# Shaping a helical minibinder against ribosomal protein uS19

A tryptophan in a loop of the target lends this site its character: a broad aromatic face in a neighborhood rich in arginine and lysine. The target is small ribosomal subunit protein uS19, from Bacteria candidate phyla.

Target sequence: MARSLKKGPFVDPRVLRKIKKAKSKEEPIKTWARACTIVPEMIGYTFLVHNGKEFVSVKIVEDMVGHRLGEFAPTTKFHRHGGKMQEKMEREEKEKKAKIAFEEKPAKGT

Starting binder, 81 residues: DQEYYRREVRDMEEFLSNFEARAENGEDLEKILKYSKELFEYIAEEIEDNDDLDEEIVRRMRRLLIRIRRLIRRIIRMLAQ

Predicted structure:
Amino acid sequence: MARSLKKGPFVDPRVLRKIKKAKSKEEPIKTWARACTIVPEMIGYTFLVHNGKEFVSVKIVEDMVGHRLGEFAPTTKFHRHGGKMQEKMEREEKEKKAKIAFEEKPAKGT
Amino acid sequence: DQEYYRREVRDMEEFLSNFEARAENGEDLEKILKYSKELFEYIAEEIEDNDDLDEEIVRRMRRLLIRIRRLIRRIIRMLAQ
């Protein structure tokens, strides 16, 4: 049988398969595929992407297309430190989550 | 492509090394056990379902599976004590 194999953009087929199986965009999709390129079909979905320590929630928006999932769940290199570093990272993570949630939550009330 | 999977393997090798070091220090044993089992399944499914992987990449993935199983066994033993 003929193969219609066209080597287009290299998107992880397991990620695409999970998207197709998801019942709604509100269902978070757990993945280890940090290298997967974000494509338009992913917009509106929330991914749980592992950063080496834990799964980080990443809501996909249009501006993220073309980047990789792992860019939004940075790996941590905790070789040094101090509680000072941990406090700073907690604040930055909180601000990052709030900023992402703010952009993703279009002002439906308006 | 093979560059995508090579990058994925590199990340997994780094993650597993981190899991091993933290487990040796007794840190987050139950969390690491859970994540190790999930990562094992993820890699095993990739090897089984992806016929396009280079032999080098498959070899590295199988090596990761051996390391993960060893880590899981070690953590279970530590938790039983």

The binder's first two helices meet that tryptophan, Trp32, while its third faces elsewhere. Each candidate is built on the running best and compared with it. All structures and outcomes here come from computed assessments of the interface, not from experiments.

## Helix 1 and the loop around the target's Trp32

The first candidate is D11L, replacing a helix 1 aspartate that only grazes the target's Arg34. It ranks far worse, and the complex cannot be modelled reliably. Such a light contact hardly explains this, though an acid may suit the positive surroundings better than leucine.

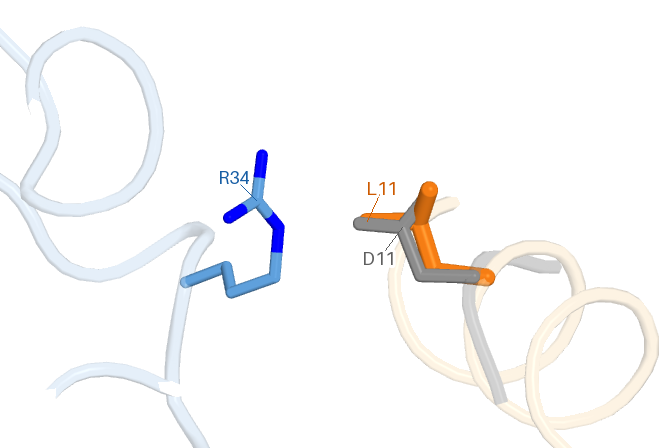
D11L beside the target's Arg34, with the old side chain gray, the new one orange and target residues blue. In every panel, a dashed line is a polar contact in that particular model; the discussion ignores those that don't recur across predictions.

E8Q changes a helix 1 glutamate lying close to the target's Asp12. The modelled interface improves, making this the running best. Gln8 rests against the target's Ala33, and the backbone of the binder's Tyr42 gains a hydrogen bond to the target's Arg14. The neutral amide probably relieves repulsion between the acids.

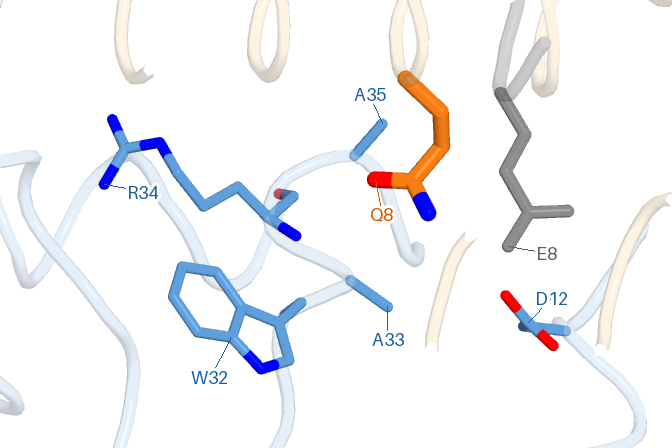
E8Q with the target's Asp12, Trp32, Ala33, Arg34 and Ala35.

In F15M/E45Y, the original Phe15 lies against the target's Trp32, Arg34, His50, Asn51 and Gly52, while Glu45 on helix 2 forms a salt bridge with its Arg14. The pair is computed to be strongly unfavorable. Met15 loses Arg34 and Asn51, Tyr45 touches Arg14 without pairing charges, and the binder moves, costing its Tyr4 a hydrogen bond to the target's Asp12. Either substitution could be responsible.

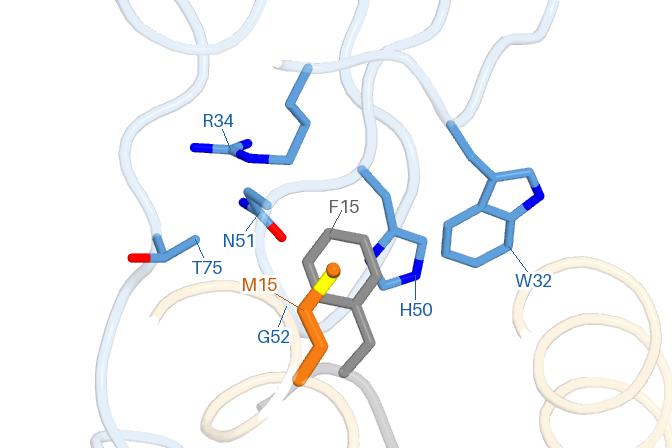
F15M among the target's Trp32, Arg34, His50, Asn51 and Gly52.

## Helix 2 and the target's Lys30 and Arg14

E20A/E38K alters Glu20, which has no lasting target contact, and Glu38, which pairs with the target's Lys30 and leans on its Trp32. This candidate ranks worse. Ala20 stays out of contact, Lys38 only brushes Trp32, and the binder repositions. Losing the salt bridge is the likelier cause.

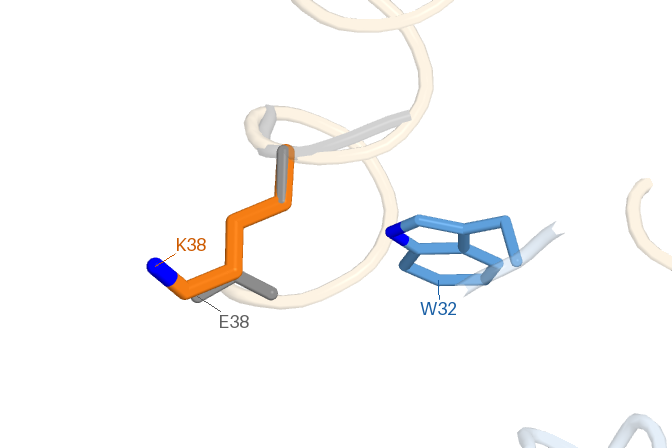
E38K next to the target's Trp32.

Next comes F19T/R22K/E46K. Phe19 covers the target's Trp32 and His50, Arg22 touches its Lys53 and hydrogen bonds to its Gly52 backbone, and Glu46 pairs with its Arg14 near Asp12. The modelled interface deteriorates sharply, leaving no dependable placement. Removing an aromatic ring and putting lysine beside arginine are both plausible causes.

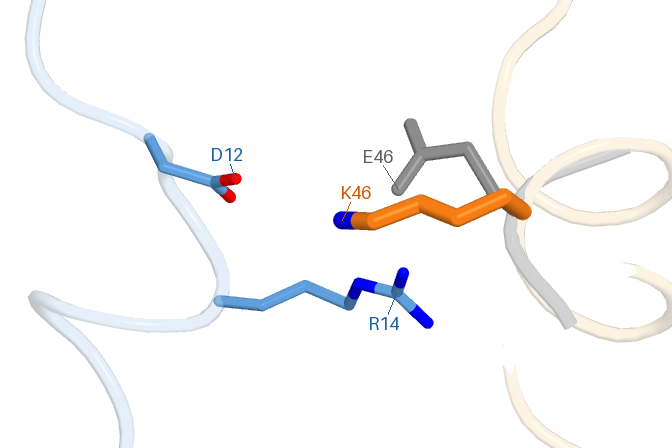
E46K with the target's Asp12 and Arg14.

E46D alone shortens that same acidic partner of the target's Arg14. It is computed to be unfavorable. Asp46 keeps the salt bridge, but the binder's Gln8 leaves the target's Ala33, and its Phe15 leaves His50 and Asn51. Charge alone seems insufficient here, so side-chain size or shape may matter.

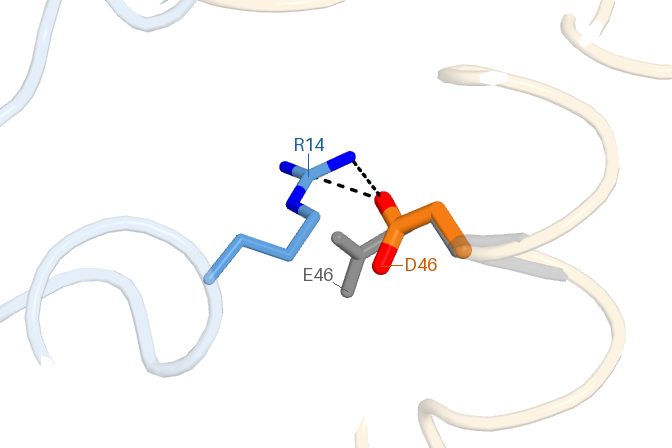
E46D beside the target's Arg14.

## The inward faces of helices 1 and 2

M12F/I32V changes a residue on each helix, neither in regular contact with the target. It ranks better and is carried forward. The binder's Phe12 just reaches the target's Trp32, Val32 remains out of contact, and Arg22 now hydrogen bonds to the target's Lys53 backbone. These small differences leave the gain largely unexplained.

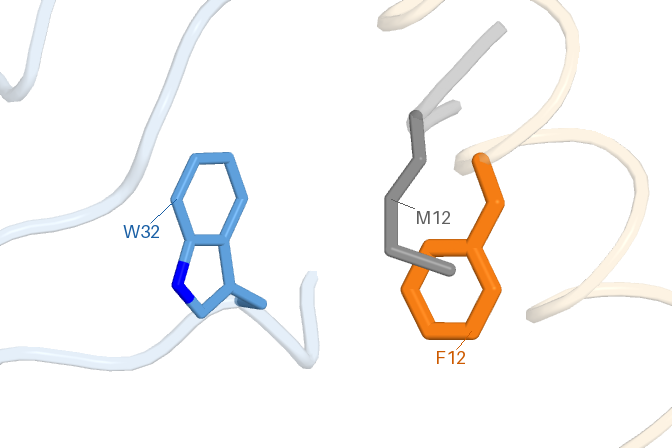
M12F near the target's Trp32.

The next candidate is D1S/Q8E/D11F/Y42D. Asp1 touches the target's Phe10, Gln8 now hydrogen bonds to its Asp12, Asp11 lies along its Arg34, and Tyr42 spans its Arg14 and Trp32. The combination ranks far worse, with no credible bound arrangement. It undoes E8Q and again makes position 11 hydrophobic, but no single cause can be separated out.

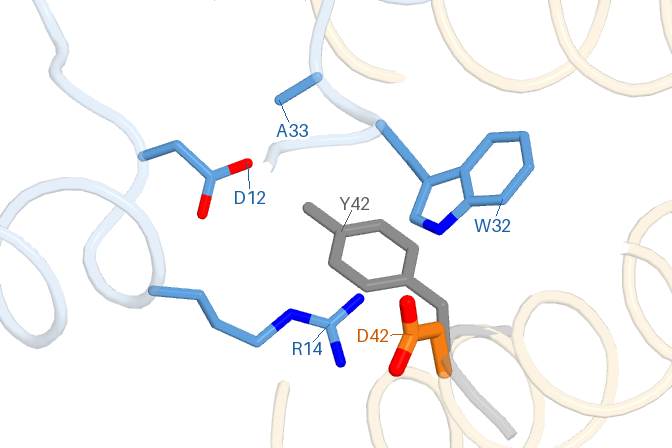
Y42D with the target's Asp12, Arg14, Trp32 and Ala33.

Y4F/F15M/F19L changes three aromatics on helix 1. Tyr4 nestles among the target's Phe10, Asp12, Ala35 and Cys36, hydrogen bonding to Asp12, while Phe15 and Phe19 share its Trp32 and His50. The result is strongly unfavorable, and the binder's position becomes uncertain. Losing the hydroxyl, reshaping the hydrophobic face, or both could account for it.

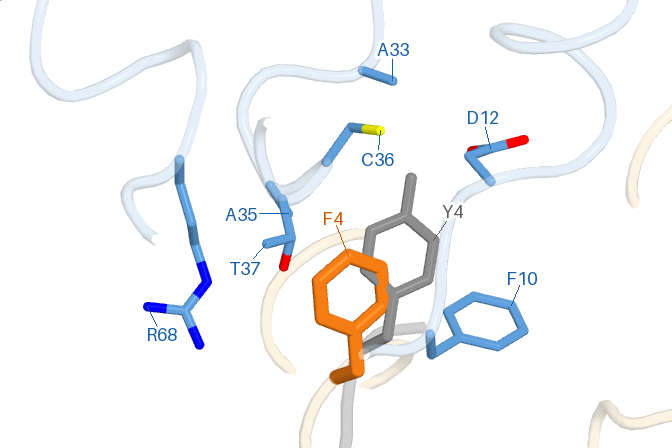
Y4F with the target's Phe10, Asp12, Ala35 and Cys36.

In D11E/E14T/F15K/R22M, Asp11 starts against the target's Arg34, Phe15 against its Trp32, Arg34, His50 and Gly52, and Arg22 against its Lys53. The binder's Glu14 has no steady partner. This ranks far worse, again without a trustworthy complex. Lys15 is a natural suspect, since it would bring positive charge into a hydrophobic contact beside an arginine.

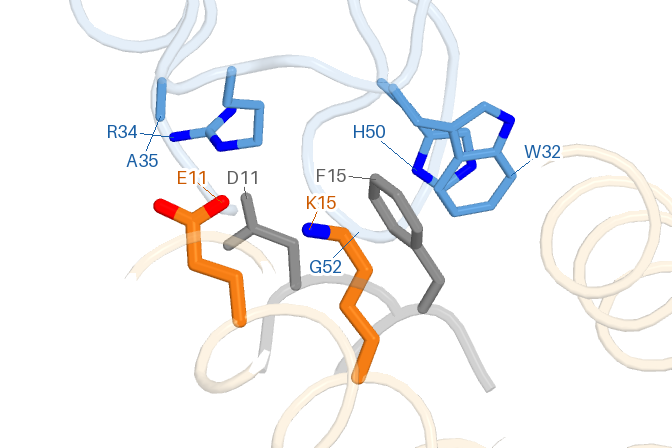
F15K and D11E with the target's Trp32, Arg34, Ala35, His50 and Gly52.

Y42D is then tried by itself, replacing the ring that lies across the target's Arg14 and Trp32. The modelled interface deteriorates greatly. Asp42 gains a salt bridge to Arg14 and still touches Trp32, but the binder settles differently. An added charge pair apparently cannot replace tyrosine's broad surface.

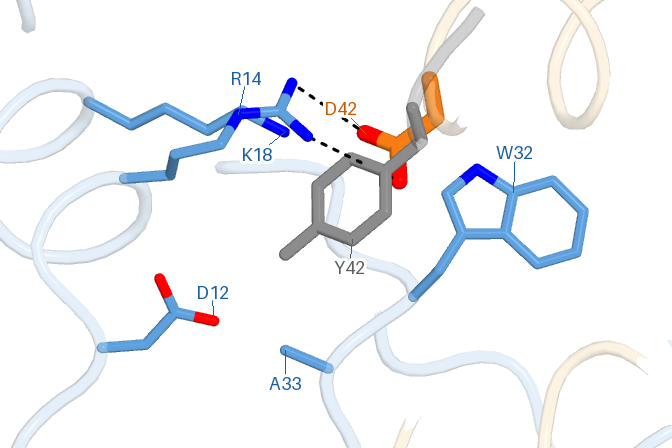
Y42D with the target's Asp12, Arg14, Lys18, Trp32 and Ala33.

## The far end of helix 1 and the middle of the site

R22M/E27V/E46I replaces three charged residues. Arg22 contacts the target's Lys53, Glu27 in the loop after helix 1 has no regular partner, and Glu46 pairs with the target's Arg14 near its Asp12. The candidate ranks better and becomes the running best. Met22, Val27 and the binder's Asn25 gather around the target's Phe78, while Ile46 lies against Arg14. The new hydrophobic patch and the removal of an acid near Asp12 may both contribute.

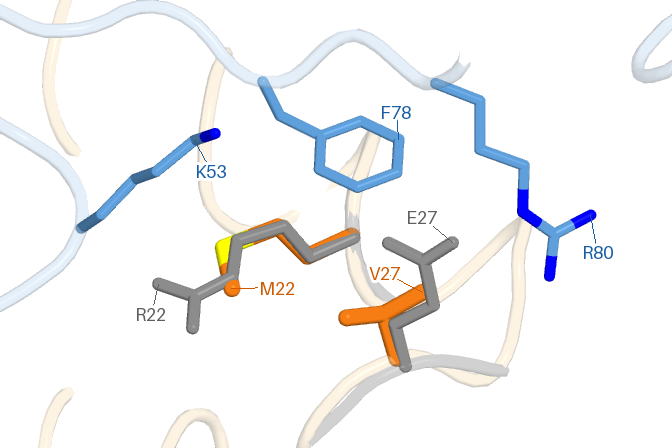
R22M and E27V with the target's Lys53, Phe78 and Arg80.

F15Y/E38I revisits two neighbors of the target's Trp32: Phe15, which also meets its Arg34, His50 and Gly52, and Glu38, the partner of its Lys30. The pair is computed to be very unfavorable. Tyr15 hydrogen bonds to Arg34 but loses His50, Ile38 cannot form the salt bridge, and the binder is displaced. This echoes the earlier loss of Glu38, although the added hydroxyl may share the blame.

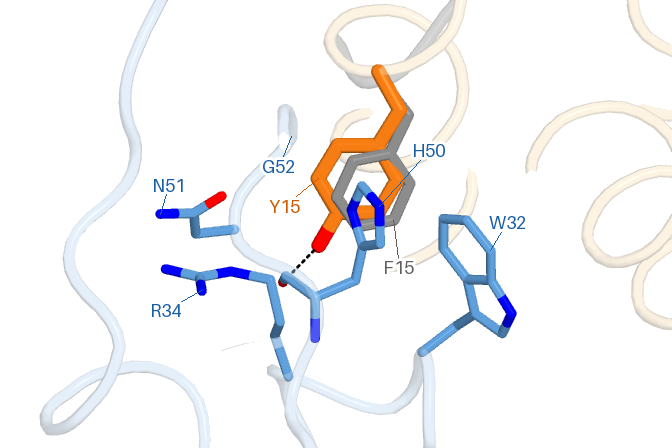
F15Y among the target's Trp32, Arg34, His50, Asn51 and Gly52.

Y42D/D49E combines two helix 2 substitutions, at Tyr42 on the target's Arg14 and Trp32 and at Asp49, which pairs with Arg14. It ranks worse. Asp42 forms a salt bridge to Arg14, while Glu49 and the binder's Glu45 pair with the target's Arg17. Once more, extra charge pairs do not seem to make up for the ring.

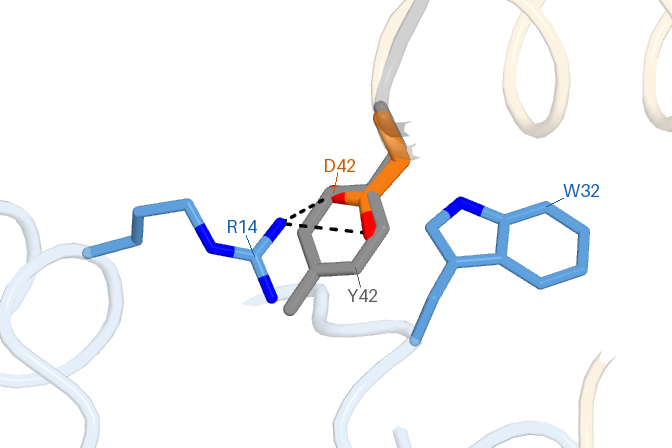
Y42D between the target's Arg14 and Trp32.

In D1S/F15L/R60H/I75V, Asp1 begins against the target's Phe10 and Phe15 against its Trp32, Arg34, His50 and Gly52. Arg60 and Ile75, on helix 3, are away from the interface. The modelled interface improves, and all four substitutions are kept. Ser1 only skims Phe10, and Leu15 retains Trp32 and Arg34. The binder's Asp11 gains a hydrogen bond to the target's Ala35 backbone, its Asn18 reaches Gly52, and its Ala21 reaches Phe78. The smaller leucine may let helix 1 sit closer, though it is never tested alone.

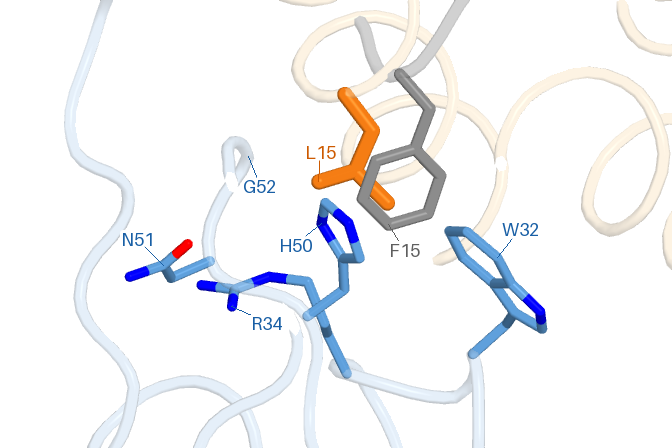
F15L among the target's Trp32, Arg34, His50, Asn51 and Gly52.

E24Q neutralizes a helix 1 glutamate in faint contact with the target's Arg80. The ranking is essentially unchanged, so the running best stands. Gln24 has no lasting partner, and the binder's Glu45 loses its salt bridge to the target's Arg14. Position 24 appears peripheral.

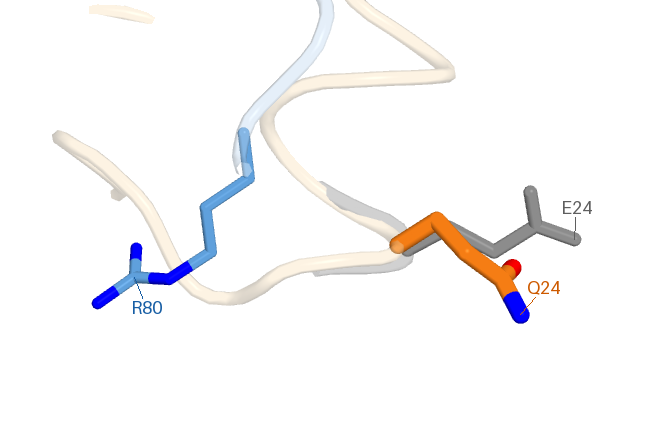
E24Q near the target's Arg80.

F19Y/Y42K changes Phe19, on the target's Trp32 and His50, and Tyr42, on its Trp32 and Arg14. This ranks far worse. Tyr19 hydrogen bonds to His50 and touches Lys53 but leaves Trp32, while Lys42 puts positive charge beside Arg14. The binder's Gln8 and Asp11 also lose their hydrogen bonds. Repulsion and poorer coverage of the tryptophan probably both count.

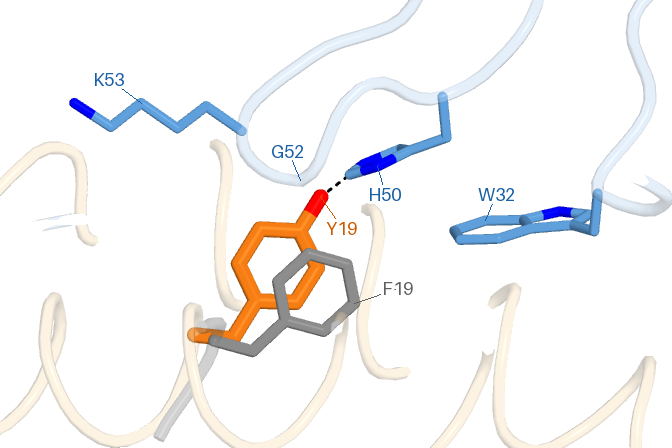
F19Y with the target's Trp32, His50, Gly52 and Lys53.

## The whole interface

The best design carries D1S/E8Q/M12F/F15L/R22M/E27V/I32V/E46I/R60H/I75V. It ranks far better than the start, and its interface is predicted with confidence.

Final sequence: SQEYYRRQVRDFEELLSNFEAMAENGVDLEKVLKYSKELFEYIAEIIEDNDDLDEEIVRHMRRLLIRIRRLIRRVIRMLAQ

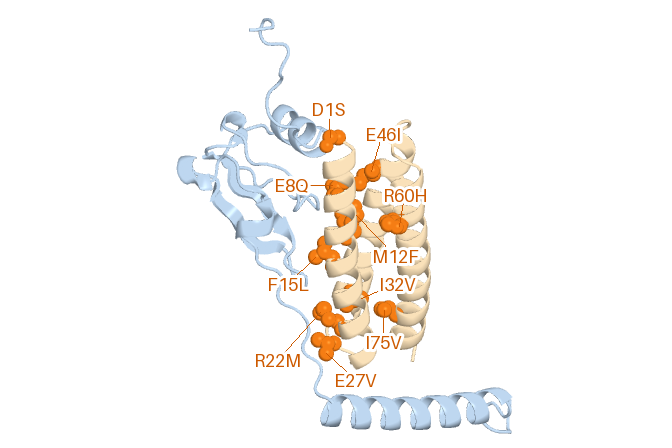
The final complex, with the target pale blue, the binder pale orange and side chains that differ from the start as orange spheres.

The predictions favor a largely hydrophobic cradle for the target's Trp32, built from the binder's Leu15, Phe19, Tyr35, Leu39 and Tyr42, with nonpolar Met22 and Val27 on the target's Phe78. Tyr42 has direct support from a single substitution, whereas the choices at positions 15, 19, 22 and 27 rest on combinations.

Around that core, the models favor Tyr4 and a neutral Gln8 hydrogen bonding to the target's Asp12, and Asp11 beside its Arg34 and Ala35. They also favor Glu38 for the target's Lys30, and Glu45 and Asp49 flanking its Arg14, with isoleucine accepted at position 46.

They disfavor an acid at position 8, leucine at 11, aspartate at 46 and trading the ring at 42 for a charge. On less direct evidence, they also disfavor lysine facing the target's basic residues and added hydroxyls at positions 15 and 19. Here, a new salt bridge or hydrogen bond does not by itself predict tighter binding.